Scientist: The target is nitroreductase FRM2 from Saccharomyces cerevisiae.

Target sequence: MSPTGNYLNAITNRRTIYNLKPELPQGVGLDDVKRTVHVILKNTPTAFNSQVNRAVIIVGDTHKRIWDAVASAMPTAEAKKRPESCRDEAYGSVIFFTDEGPTEKLQRDFPALAAAFPTCAAHTTGAVQIQSWTALELLGLGANLQHYNDYVKSALPQDVPIAWTVQSQLVFGVPTALPEEKTFINNVINVYH

Starting minibinder sequence: GQRFTRATREEAKAVLREEGFTEGTDMFNQLLSLAQFFYSMSDTATVREVVEALAELARQGWV

Backbone model:
Amino acid sequence: MSPTGNYLNAITNRRTIYNLKPELPQGVGLDDVKRTVHVILKNTPTAFNSQVNRAVIIVGDTHKRIWDAVASAMPTAEAKKRPESCRDEAYGSVIFFTDEGPTEKLQRDFPALAAAFPTCAAHTTGAVQIQSWTALELLGLGANLQHYNDYVKSALPQDVPIAWTVQSQLVFGVPTALPEEKTFINNVINVYH
Amino acid sequence: GQRFTRATREEAKAVLREEGFTEGTDMFNQLLSLAQFFYSMSDTATVREVVEALAELARQGWV
């Protein structure tokens, strides 16, 4: 298979996987997950090389404590189900952030451009998240992307900088079930000469 | 947001020439494209303000 074919297969095979067990695949360590995410953070483009992307990886007691705090903040038993599944059935989570410091410095230094920098940050964190998700699934993990951002922010370890805005949580573990069949809208790409 | 019109584009080109960029070069075309993007995102910035900021970023090696 060509290098492009391998890449397209990876995108095609990546699915949201909710059914997890709290393990890593045979031959995969936490350092492999960390190294993978680090390469993606370093090499994903940022506006004017601002390098705004940040991540932490939570596992073990920290993972359980944070997701327990999220579940405890939910108003009903139904609303608690997803955070409790993250707490009990996943191995860990990658928490993605954008660092507000570099964005604010650009806005101060270049006020005429200021309105666009938040959009630039939104584009790059989306790119980091989808690349990391795809790469972790290629390692044999299943993953799902969560947005309990305010609740997670309130429960972070104290040494995580305040200027880091929580963007999402990529929850991962060993998959225990296949995802349901997906349906597609065939939106045509037109080519103009 | 603000509209990037033909008149706005010609003003941006004039400011780019004042800043020392040569029309027809890849850098000039990139800066003009960025000027459209950043100007359109602002409610209040002038074309000159946008282009001058982009020129400074280019001189710093970030474009």

Colleague: The structures and binding changes we discuss are all computed predictions, not measurements.

Scientist: Round one mutates the binder with T8->D + L16->I + W62->R. The starting design has no reliable placement on the target, so the old residues have no contacts to cite. Can I order this without worrying about losing binding?

Colleague: Yes, binding is predicted to improve, and this becomes the baseline. Binder R62, in a loop, rests against target F48 and hydrogen-bonds to its backbone. D8 and I16, in the binder's first helix, make no lasting target contact. Arginine may help anchor the binder, but the three mutations come together, so none gets sole credit.

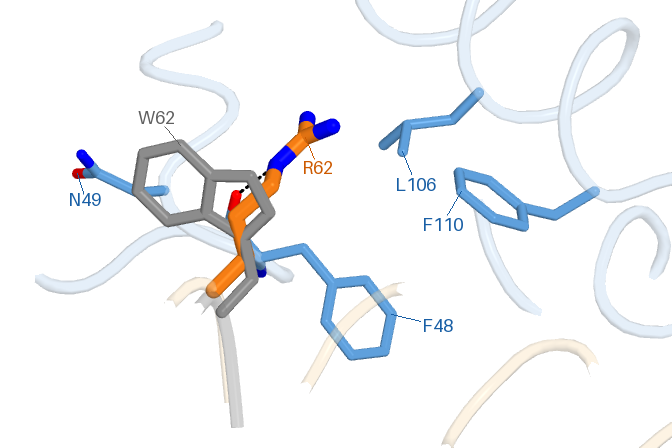
Binder mutation W62->R is shown with the old side chain gray, the new one orange, and target F48, N49, L106 and F110 blue. Only one of the repeated predictions is pictured each time, with dashes for its possible hydrogen bonds; the discussion ignores those that don't recur across predictions.

Scientist: Binder L57, in the third helix, lies against target F48 and F110. Could L57->V give a tighter hold?

Colleague: No, the predicted hold is looser, so leucine stays. V57 still touches both rings, and binder F37 gains contact with target C120. However, binder F38, V50 and A53 lose target C120, L113 and F110, respectively. The shorter side chain may reach the rings only by shifting the surrounding interface.

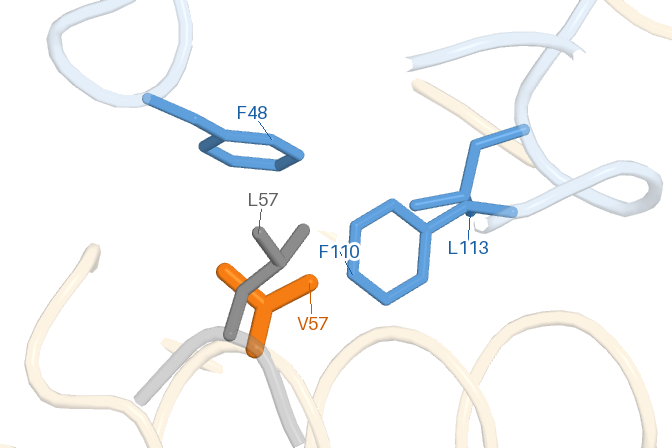
Binder mutation L57->V is shown with target F48, F110 and L113.

Scientist: Binder L54, also in the third helix, touches target F48 and L113, while binder R62 holds F48. If the baseline acquires L54->V + R62->V, which way does binding move?

Colleague: Downward, the prediction says, and the baseline stands. No convincing bound arrangement emerges. Valine shortens the reach at 54 and cannot make arginine's side-chain hydrogen bond at 62, and either loss could matter.

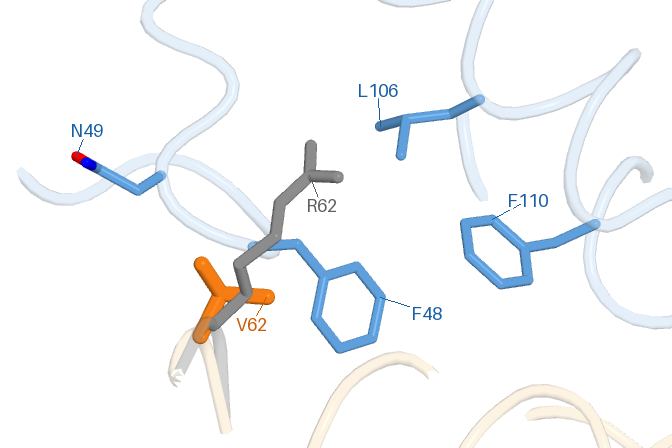
Binder mutation R62->V is shown with target F48, N49, L106 and F110.

Scientist: Binder I16 has no steady target partner, and R62 has its contact and hydrogen bond with target F48. Is binding worse or better with I16->L + R62->W?

Colleague: Worse in the model, so neither is kept. This restores the starting sequence apart from D8, and the placement becomes uncertain again. D8 alone therefore seems insufficient: I16, R62 or both contribute to the first round's gain.

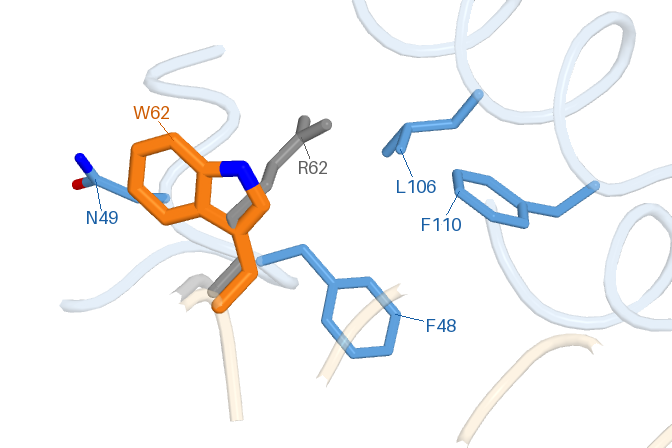
Binder mutation R62->W is shown with target F48, N49, L106 and F110.

Scientist: Back to binder L57, against target F48 and F110. Is binding lost with L57->Y?

Colleague: Yes, predicted binding declines sharply, and L57 remains. The variant cannot be placed reliably. Tyrosine is probably too bulky or too polar for this spot. Together with the valine result, that suggests a need for leucine's particular size and shape.

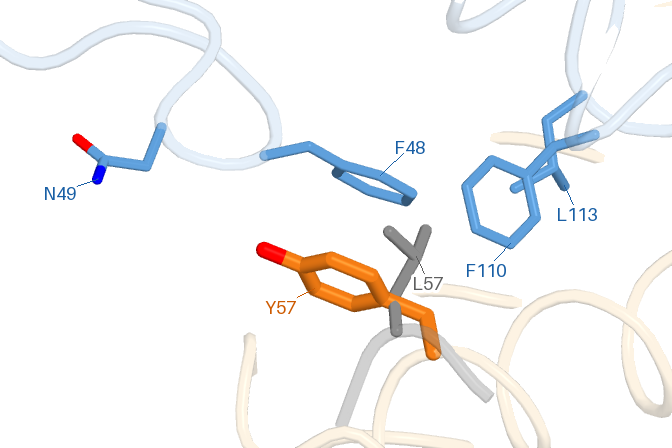
Binder mutation L57->Y is shown with target F48, N49, F110 and L113.

Scientist: Binder V63, in the terminal loop, touches target F48, as binder L57 and R62 do. Is binding diminished in the L57->M + R62->L + V63->E variant?

Colleague: Yes, it is predicted to be greatly diminished, and the baseline is unchanged. There is no trustworthy complex to inspect. Reshaping 57, removing the hydrogen bond at 62 and adding a charge at 63 could each disturb the fit around target F48.

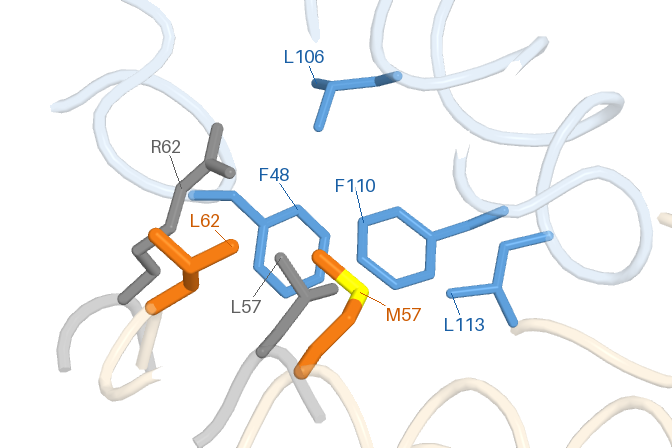
Binder mutations L57->M + R62->L are shown with target F48, L106, F110 and L113.

Scientist: In the binder's third helix, E49 grazes target A112, and A53 sits against target F110 and L113. Can I order E49->Y + A53->L without risking binding?

Colleague: No, binding is expected to drop steeply, so both are left out. The binder finds no dependable position. Leucine might crowd the space that alanine fills, though the tyrosine could also be responsible.

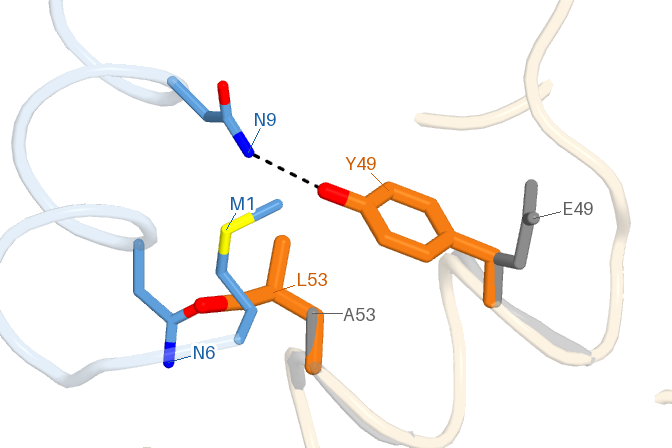
Binder mutations E49->Y + A53->L are shown with target M1, N6 and N9, with the old binder overlaid on the new placement.

Scientist: Take that same A53, beside target F110 and L113. Could A53->E tighten the hold?

Colleague: Yes, the modelled hold is tighter, and E53 joins the baseline. It touches target F110, A112 and L113 and hydrogen-bonds to the backbone of the latter two. They lie near the start of a helix, where exposed backbone NH groups often welcome a carboxylate. That plausibly outweighs the packing lost between binder F38 and target C120, and between binder R62 and V63 and target F48.

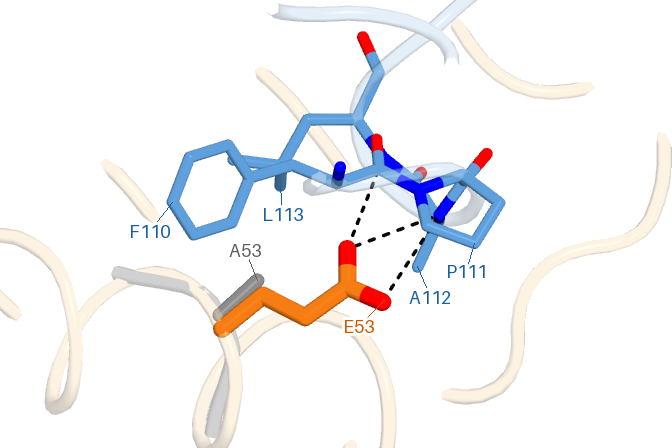
Binder mutation A53->E is shown with target F110, P111, A112 and L113.

Scientist: Binder A45, in a loop, touches target A112, and binder L54 meets target F48 and L113. Suppose the baseline takes on A45->F + L54->V. Where does binding go?

Colleague: Far downward, by the prediction, so neither carries forward. The binding geometry is unresolved. Phenylalanine may be too large beside target A112, or valine may leave a gap. L54->V has now appeared in two losing variants, though never alone.

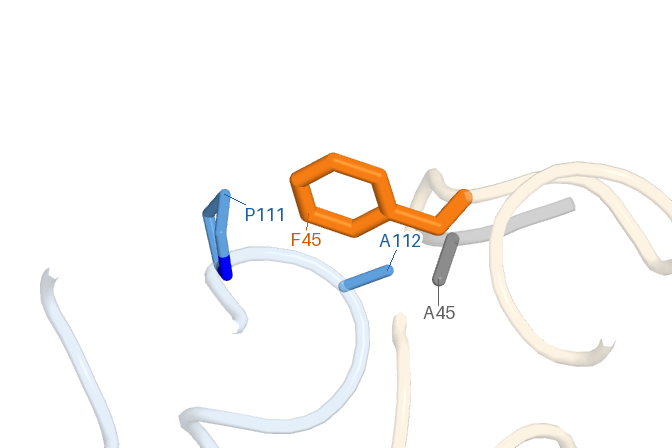
Binder mutation A45->F is shown with target P111 and A112.

Scientist: Binder D26, in the second helix, has no persistent target contact, and E56, in the third, leans on target F110. Is binding worse or better with D26->R + E56->V?

Colleague: Better, as computed, and both enter the baseline. V56 keeps the contact with target F110, R26 has no steady partner, and binder R62 loses its hydrogen bond to target F48. A nonpolar valine probably suits the F110 ring better than a charged glutamate, but an indirect contribution from R26 is possible.

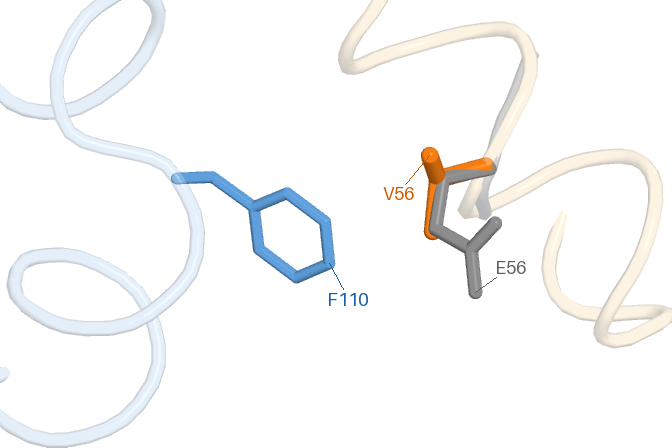
Binder mutation E56->V is shown with target F110.

Scientist: Binder E53 touches target F110 and bonds to the backbone of A112 and L113. Binder L54 now contacts target L113, and binder R62 only brushes target F48, L106 and F110. Is binding lost with E53->V + L54->I + R62->Y?

Colleague: Yes, a large decline is predicted, and the baseline stays. No clear docking survives. Valine cannot make glutamate's hydrogen bonds, and adjacent beta-branched residues may strain the helix. The tyrosine's part cannot be separated out.

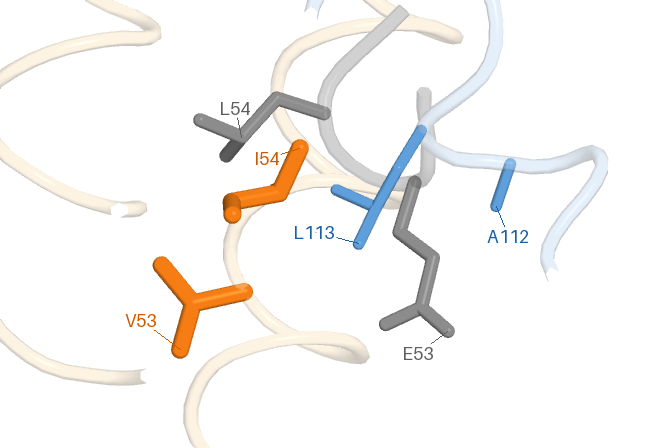
Binder mutations E53->V + L54->I are shown with target A112 and L113, with the old binder overlaid on the new placement.

Scientist: Binder F38, in the second helix, nestles among target F48, L113, A116 and F117, while binder V56 touches target F110. Is binding diminished with F38->H + V56->R?

Colleague: Yes, severely in the model, so F38 and V56 stay. The variant has no credible position on the target. Both mutations put polar or charged groups against a hydrophobic surface, which likely costs binding, though their shares are unknown.

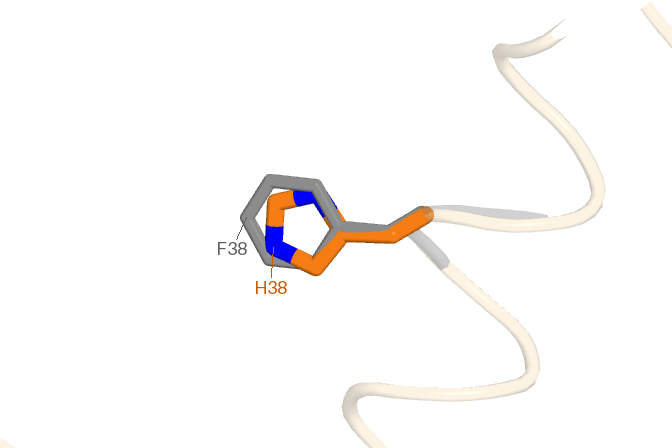
Binder mutation F38->H is shown with the old binder overlaid on the new placement and no target residue near enough to draw.

Scientist: Binder E49 only just reaches target A112. Can I order E49->M and count on keeping binding?

Colleague: No, binding is predicted to drop, so E49 is retained. M49 does settle against target A112, binder F38 regains target C120, and binder L54 and R62 regain target F48. These added contacts don't explain the decline.

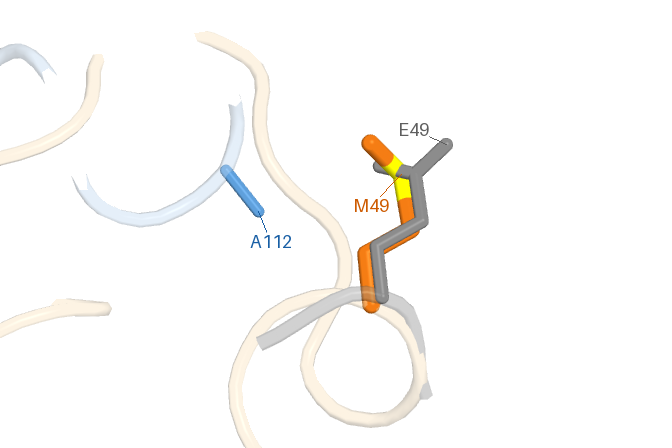
Binder mutation E49->M is shown with target A112.

Scientist: Binder M41, in the second helix, lies against target A116 and T119, and binder E53 engages target F110, A112 and L113. Could M41->E + E53->S give a tighter hold?

Colleague: No, a looser hold is expected, and neither is adopted. E41 still touches target A116 and hydrogen-bonds to T119, while binder L54 and R62 pick up target F48. S53 touches target F110 and L113 but loses A112 and the backbone bonds. Serine may be too short to make them, and partly burying a charge at 41 may also cost something.

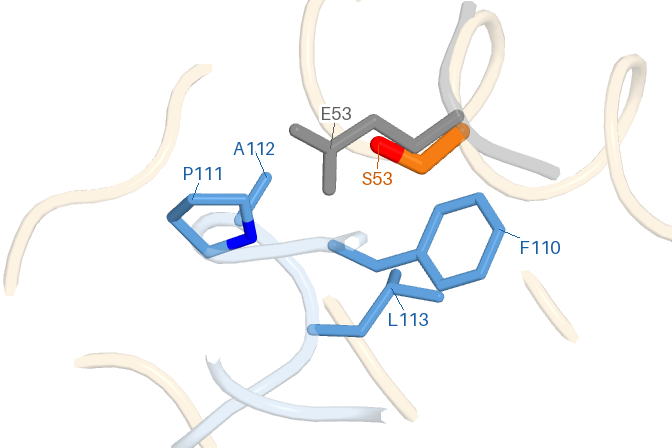
Binder mutation E53->S is shown with target F110, P111, A112 and L113.

Scientist: Which design comes out best overall?

Colleague: The baseline from round ten, carrying T8->D + L16->I + D26->R + A53->E + E56->V + W62->R. It is predicted to bind far better than the start, with moderate confidence in its interface.

Final sequence: GQRFTRADREEAKAVIREEGFTEGTRMFNQLLSLAQFFYSMSDTATVREVVEELAVLARQGRV

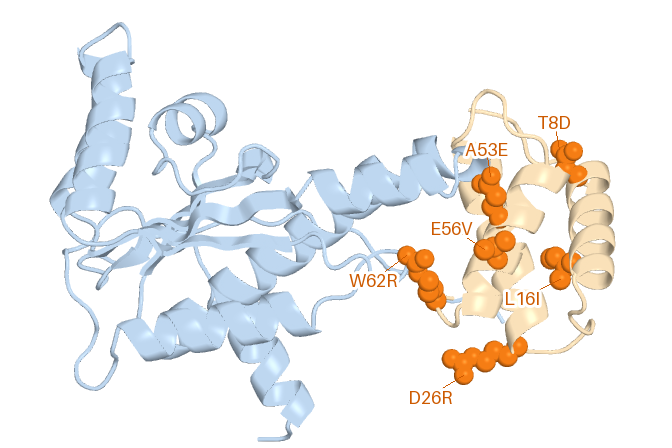
The whole final complex is shown with the target pale blue, the binder pale orange, and side chains that differ from the start as orange spheres.

Scientist: So what does this target want from a binder?

Colleague: The predictions favor closely fitted nonpolar side chains over the target's hydrophobic patch. Binder F38 supplies an aromatic ring among target F48, L113, A116 and F117, and binder M41 covers target A116 and T119. Binder A45, V50 and L54 line target A112 and L113, while binder V56, L57 and V63 cover the target's F110 and F48 rings between them.

The clearest preferences come from single mutations in the binder: leucine at 57 over valine or tyrosine, glutamate at 49 over methionine, and glutamate at 53, where it bonds to the target backbone at A112 and L113. Less directly, the combined mutations argue against bulk at 45, beta-branching at 54, giving up E53 or R62, and polar or charged side chains at 38, 41, 56 and 63. Extra contacts alone do not ensure better predicted binding.